Biochemist: What surface does this nanobody cover on the Streptomyces DUF5133 domain-containing protein?

Target: MLLPDANTVDRLLRHYRTQERSVLARPCDLSVRRRFEDTAYTLCVLMGERTAHEAVRAAERYVAQGPPAPTEALGGLAGS

Starting nanobody: EVQLVESGGGLVQPGGSLTLSCAASGFTISTDFMAWYRQAPGKKRELVAAINSGGLIIYMDSVKGRFTISRDNAKNSVYLQMNSLRAEDTAVYYCARASRKLLALLSWGQGTLVTVSS

Backbone model:
């Protein structure tokens, strides 16, 4: 598994959201847009997704639930 | 045509330092996502550090403050300075690359072994 730990993904996702807000505040600033696009691509590479949209969703799921793991039939997951 | 060649691994005592190098050919590293991953025996390969085309740097928590990734565009190389090494840092270290184009797939070098032992 190549996914970073959840804290690292969370920090990257927060950085992405900050840059997203910067793009909205300065829509004509090419350097702001380029930084945002670079961060979006970094999320794609690390989450193994082809689009920023899917990478962001995967990152949000990962941070909320921890690393994805095979579903186990054992009762260790009951009552979460 | 794309090649990544890692070097600089070796045996080092706990608390010691090593500098890993990744020499790239067949592409220009300044426009790509570059990273160091490691794989300890019996463990999964894990991200250690990354640097993107815009200079954003990412570290896994366990190495933050001890390891430094850097890029030298003139030498088309990426480095990992490893300080305060611990036994748990023992692993094969791999250089990895992803093109800015549409591919999110990583290309890998052959790895360099770092052993931290008394």
């Amino acid at each position: 598994m190549l996914l970073p730990d959840a804290n690292t993904v969370d920090r990257l996702l927060r950085h992405y959201r900050t840059q997203e807000r910067s793009v909205l505040a300065r829509p004509c600033d090419l350097s702001v847009r380029r930084r945002f696009e670079d961060t979006a691509y970094t999320l794609c590479v690390l989450m193994g997704e082809r689009t920023a949209h899917e990478a962001v969703r995967a990152a949000e799921r990962y941070v909320a639930q921890g690393p994805p793991a095979p579903t186990e039939a054992l009762g260790g997951l009951a009552g979460s | 045509e794309v090649q990544l060649v890692e070097s600089g691994g070796g045996l080092v005592q706990p608390g010691g330092s090593l500098t890993l190098s990744c020499a790239a050919s067949g592409f220009t590293i300044s426009t790509d996502f570059m990273a160091w991953y490691r794989q300890a025996p019996g463990k999964k390969r894990e991200l250690v550090a990354a640097i993107n085309s815009g200079g954003l740097i990412i570290y896994m928590d366990s190495v933050k403050g001890r390891f430094t990734i850097s890029r030298d565009n003139a030498k088309n190389s990426v480095y990992l300075q490893m300080n305060s090494l611990r036994a748990e840092d023992t692993a094969v270290y791999y250089c990895a690359r992803a093109s800015r184009k549409l591919l999110a797939l990583l290309s890998w070098g052959q790895g360099t072994l770092v052993t931290v032992s008394s």

Structural biologist: Mainly two helical stretches, Asn7 to His15 and Asp38 to Leu46, plus the N-terminus. Numbering is sequential along each chain, not by an antibody scheme. All structures and binding changes here are computed, not measured in a laboratory.

Biochemist: Take A98L/S99R/L103V in CDR3. Ala98 touches target Tyr41 and Val45, Ser99 makes a backbone hydrogen bond to Tyr41, and Leu103 grazes it. Is this bad news for predicted binding?

Structural biologist: Yes, very bad news in the model. The mutant cannot be placed reliably. Bulk at 98 or 99 may crowd target Tyr41.

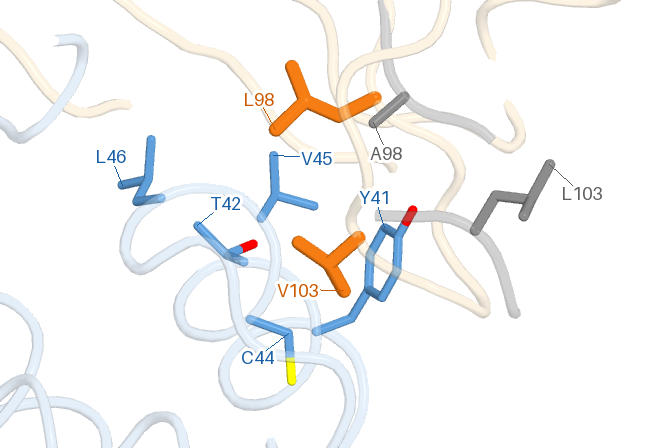
L103V and A98L overlaid on the earlier pose near target Tyr41 and Val45, with old side chains gray, new ones orange and target residues blue. Here and below, any dashes link polar atoms that lie close in one sampled model; the text goes by what most predictions agree on, which may be fewer bonds.

Biochemist: Does G54S/A104P damage modelled binding? In CDR2, Gly54 has a backbone bond to target Asp38; Ala104 brushes target Tyr41, Cys44, Val45 and Glu49.

Structural biologist: It doesn't; predicted binding improves, and this becomes the reference, the design we build on. Ser54 adds a hydrogen bond to target Asp38 and packs against it and Arg35, while Pro104 meets target Gly48 and Glu49. A hydroxyl suits a carboxylate, though either substitution could be responsible.

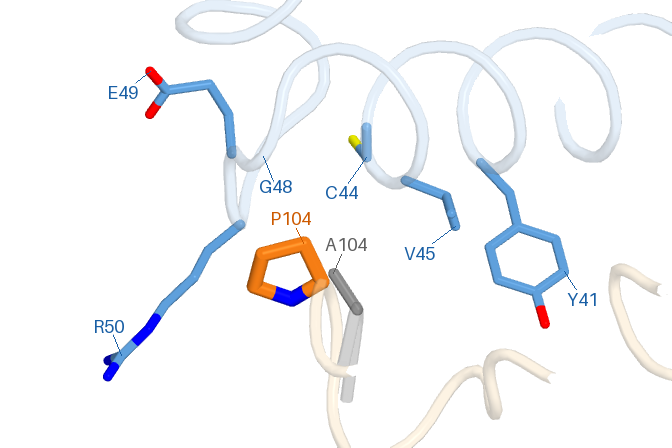
A104P beside target Gly48 and Glu49.

Biochemist: Would L56I/I58T be predicted to bind better or worse? In CDR2, Leu56 rests on target His15, and Ile58 on target Leu12.

Structural biologist: Far worse than the reference, by prediction. Ile56 keeps His15, but Thr58 only skims Leu12, suggesting lost hydrophobic packing.

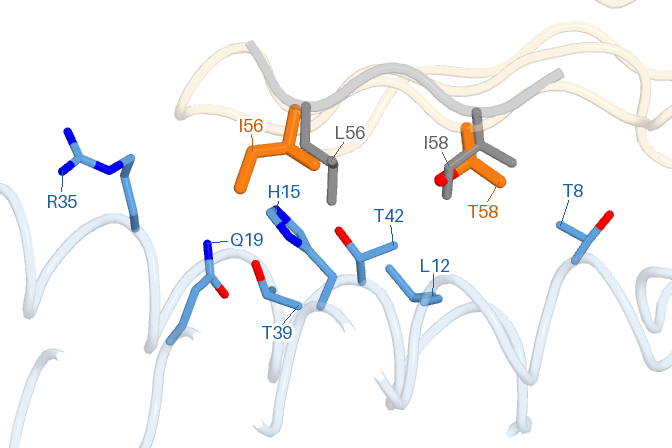
L56I and I58T near target Leu12 and His15.

Biochemist: Categorise N52K/L103K/P104K. Asn52, in CDR2, hydrogen-bonds to target Thr42 and the Asp38 backbone; Leu103 contacts target Tyr41 and Cys44, and Pro104 target Gly48 and Glu49.

Structural biologist: Strongly affinity-reducing in the model, with no dependable complex. Three long, charged lysines may fit poorly, especially where the short amide sits.

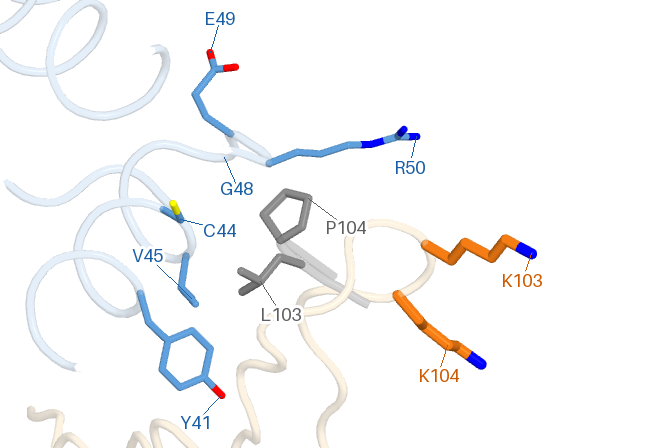
P104K and L103K overlaid on the earlier pose near target Tyr41 and Glu49.

Biochemist: Imagine only N52I/A98H. Asn52 has those same bonds, while Ala98 touches target Val45 and makes a backbone bond to Tyr41. How would computed affinity compare?

Structural biologist: Much lower predicted affinity, and no trustworthy placement. Isoleucine lacks the amide's hydrogen-bonding groups, and histidine may be too large.

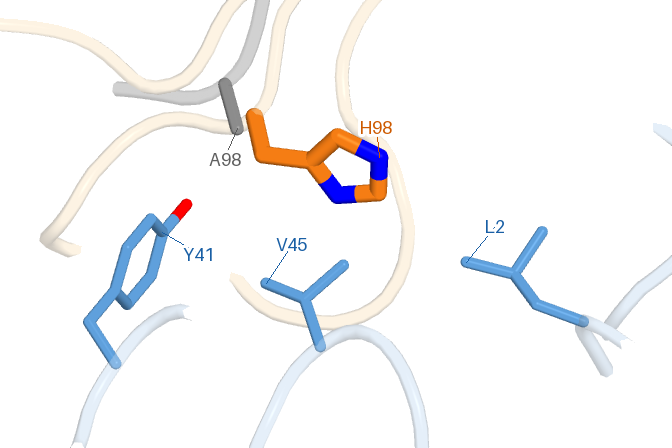
A98H near target Tyr41 and Val45.

Biochemist: Quick question: does F33L/L56Y/P104T improve predicted binding? Phe33, in CDR1, covers target Tyr41, Thr42, Val45 and Leu46; Leu56 meets target His15, and Pro104 target Gly48 and Glu49.

Structural biologist: Yes, computed binding goes up, making this the reference. Leu33 keeps Thr42 and Val45, Tyr56 spans target Leu12 and His15, and Thr104 shifts to target Cys44 and Val45. The ring's broader coverage plausibly helps, though its contribution isn't isolated.

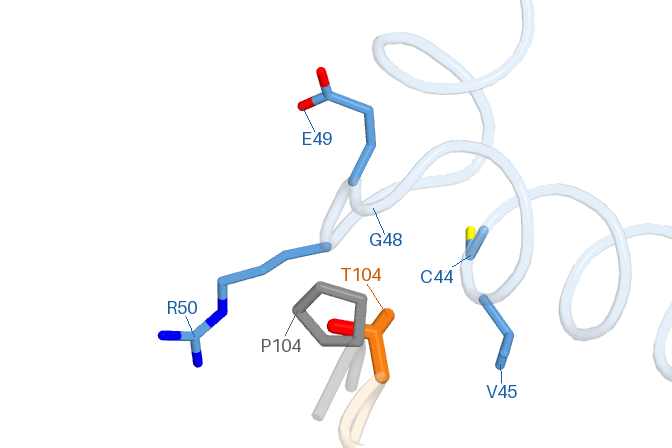
P104T beside target Cys44 and Val45.

Biochemist: Is S54N/L106Q bad news? Ser54 engages target Arg35 and Asp38; Leu106, in CDR3, lies against target Val45.

Structural biologist: Yes, predicted binding falls sharply. Asn54 retains both partners, but Gln106 makes no lasting contact, and binder Ser99 loses its bond to target Tyr41. A polar amide probably covers valine poorly.

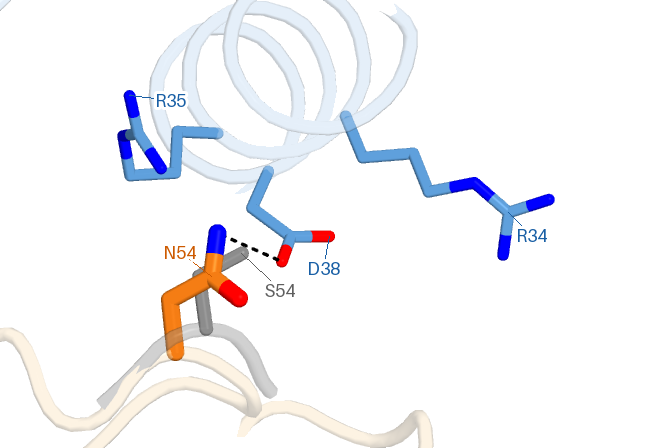
S54N beside target Arg35 and Asp38.

Biochemist: Assess whether S53A/L103G damages predicted binding. Ser53, in CDR2, hydrogen-bonds to target Asp38; Leu103 has a backbone bond to target Tyr41.

Structural biologist: It doesn't; modelled binding improves, and both substitutions join the reference. Ala53 only grazes Asp38, while Gly103 keeps the backbone bond. These contacts don't explain the gain.

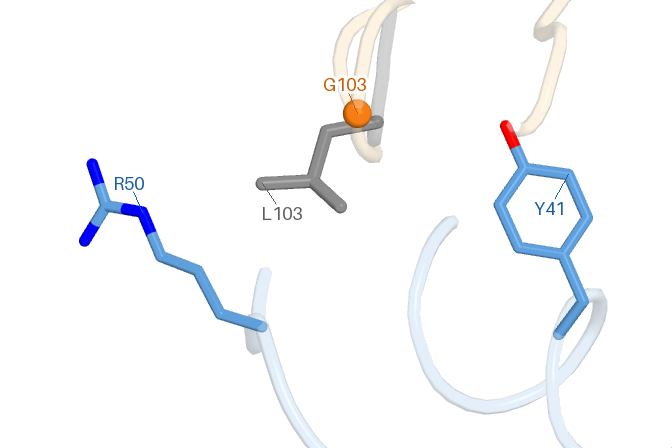
L103G near target Tyr41 and Arg50.

Biochemist: Better or worse with S54Q/Y59D? Ser54 touches target Arg35 and bonds twice to Asp38; Tyr59, in CDR2, brushes target Thr8 and Arg11.

Structural biologist: Predicted to be worse. Asp59 gains a backbone bond to Arg11, but Gln54 loses the one to Asp38, and binder Ile58 leaves target Leu12. The loop may sit less snugly.

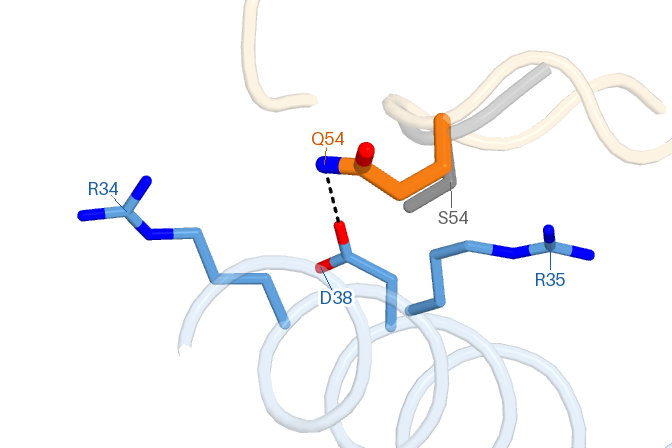
S54Q beside target Arg35 and Asp38.

Biochemist: How would you categorise Y56G/T104S? Tyr56 covers target Leu12 and His15; Thr104 now touches target Tyr41 and Val45.

Structural biologist: Affinity-reducing, as computed. Ser104 keeps Val45 and bonds to the backbone of target Glu49, but Gly56 holds nothing steadily, and binder Asn52 loses its bond to target Thr42. Removing the ring likely costs packing.

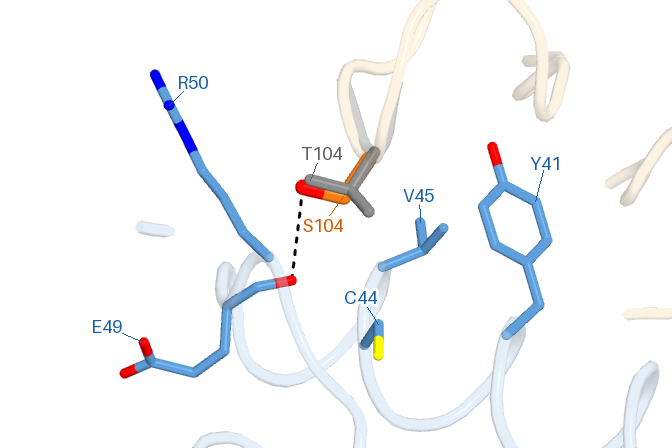
T104S near target Val45 and Glu49.

Biochemist: Picture A53S/Y56F/G103N. Ala53 skims target Asp38, Tyr56 covers target Leu12 and His15, and Gly103 bonds to target Tyr41. How does modelled affinity compare?

Structural biologist: Expected affinity is far lower. Ser53 regains its Asp38 bond and the other two keep their partners, although binder Ser54 loses its backbone bond. That hardly explains so large a drop.

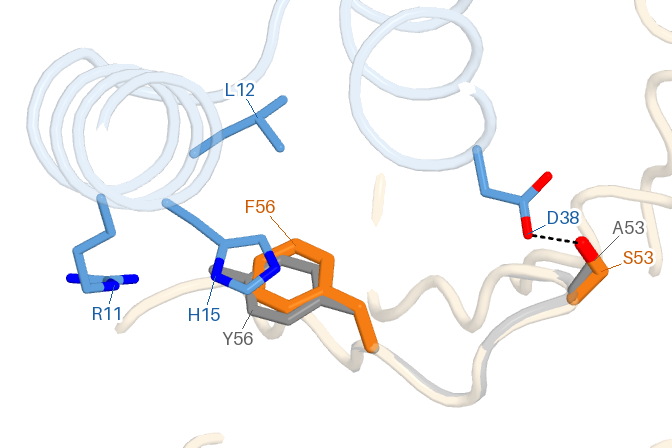
Y56F and A53S near target Leu12, His15 and Asp38.

Biochemist: Does S54G/Y56L help? Ser54 holds target Arg35 and Asp38, and Tyr56 target Leu12 and His15.

Structural biologist: No, it is predicted to bind worse. Gly54 keeps only the backbone bond, and Leu56 only His15, suggesting that the serine, the tyrosine or both contribute.

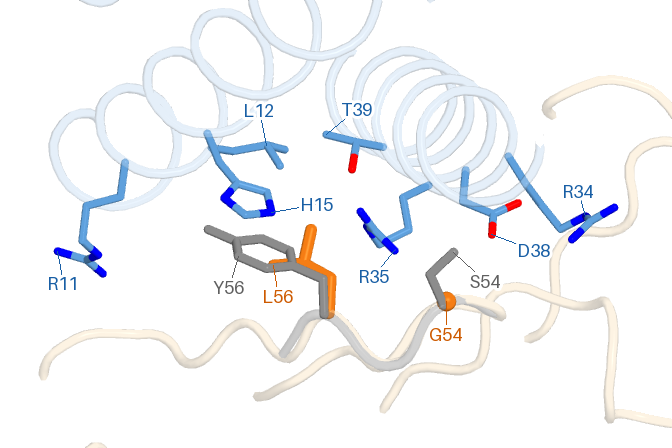
S54G and Y56L near target Leu12, His15 and Asp38.

Biochemist: Is N52Q/Y56R bad news? Asn52 bonds to target Thr42, and Tyr56 lies across target Leu12 and His15.

Structural biologist: Yes, modelled binding is far poorer, with no convincing arrangement. Glutamine may overshoot Thr42, and charged arginine may substitute badly for a ring against leucine.

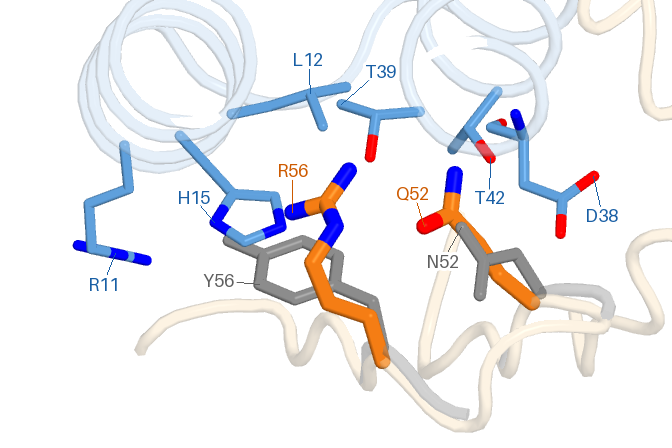
Y56R and N52Q overlaid on the earlier pose near target His15 and Thr42.

Biochemist: Does I58L/T104P damage computed binding? Ile58 contacts target Leu12, and Thr104 target Tyr41 and Val45.

Structural biologist: It does; predicted binding suffers. Leu58 keeps Leu12 and adds target Thr8, while Pro104 trades Tyr41 for target Cys44. Side-chain shape may matter, but the contacts offer no clear cause.

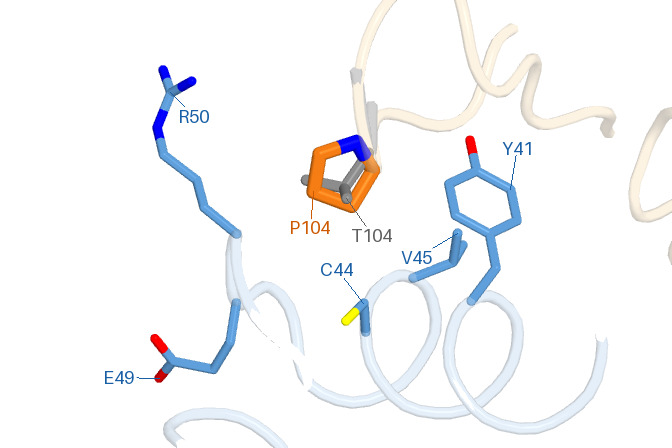
T104P beside target Tyr41, Cys44 and Val45.

Biochemist: Would S54Q/Y56N/R100N be expected to bind better or worse? Ser54 and Tyr56 have their usual partners; Arg100, in CDR3, forms a salt bridge with target Asp38 and contacts Glu37 and Tyr41.

Structural biologist: Far worse, by prediction, and its placement is uncertain. Losing the charge pair, the ring or both could be responsible.

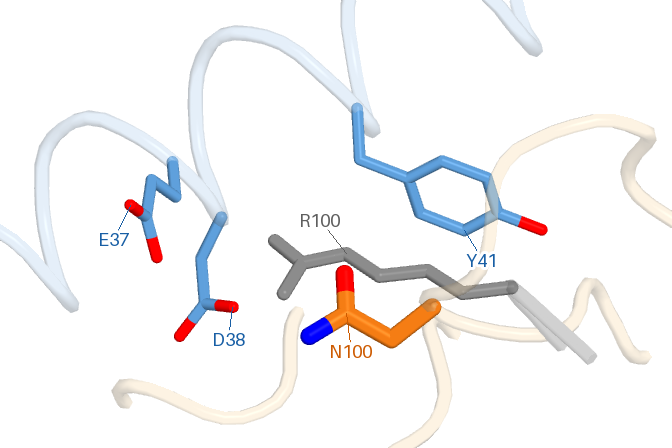
R100N overlaid on the earlier pose near target Glu37, Asp38 and Tyr41.

Biochemist: Categorise A98I/R100F. Ala98 nestles against target Tyr41 and Val45, and Arg100 pairs with target Asp38.

Structural biologist: Severely affinity-reducing in the model, without a reliable complex. Isoleucine may crowd the helix, and phenylalanine cannot complement an acidic patch.

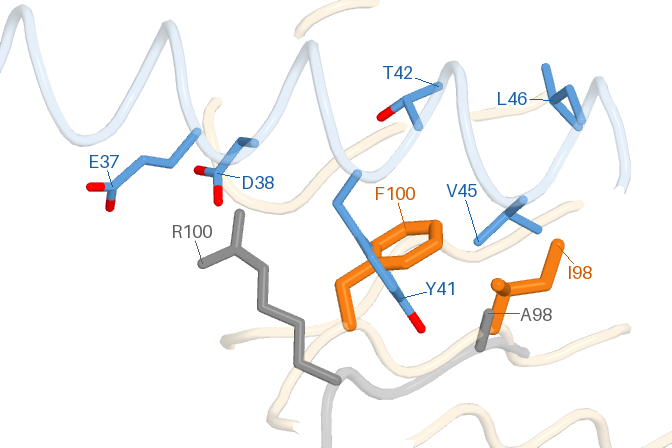
R100F and A98I overlaid on the earlier pose near target Asp38, Tyr41 and Val45.

Biochemist: Which design comes out best overall?

Structural biologist: The one carrying F33L/S53A/G54S/L56Y/L103G/A104T. It is predicted to bind far better than the start, with a confidently modelled interface.

Final nanobody: EVQLVESGGGLVQPGGSLTLSCAASGFTISTDLMAWYRQAPGKKRELVAAINASGYIIYMDSVKGRFTISRDNAKNSVYLQMNSLRAEDTAVYYCARASRKLGTLLSWGQGTLVTVSS

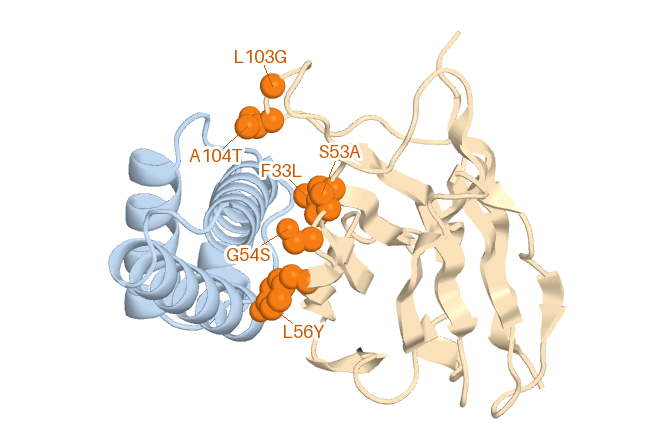
The final complex, with the target pale blue, the binder pale orange and side chains that differ from the start as orange spheres.

Biochemist: So what does this target want from a binder?

Structural biologist: The predictions favor polar partners for target Asp38 and Thr42: a positive Arg100, a small hydroxyl at Ser54 and a short amide at Asn52. Around target Tyr41 and Val45, they favor the binder's compact Ala98, Ser99, Gly103 and Thr104, flanked by hydrophobic Leu33 and Leu106. Over target Leu12 and His15, they favor binder Tyr56, with Ile58 alongside.

They argue against bulk at binder position 98, replacing Asn52 or Arg100, polar residues at 58 or 106, and giving up Tyr56. An added hydrogen bond alone guarantees nothing. Every mutant combines substitutions, so each single-position preference remains an inference.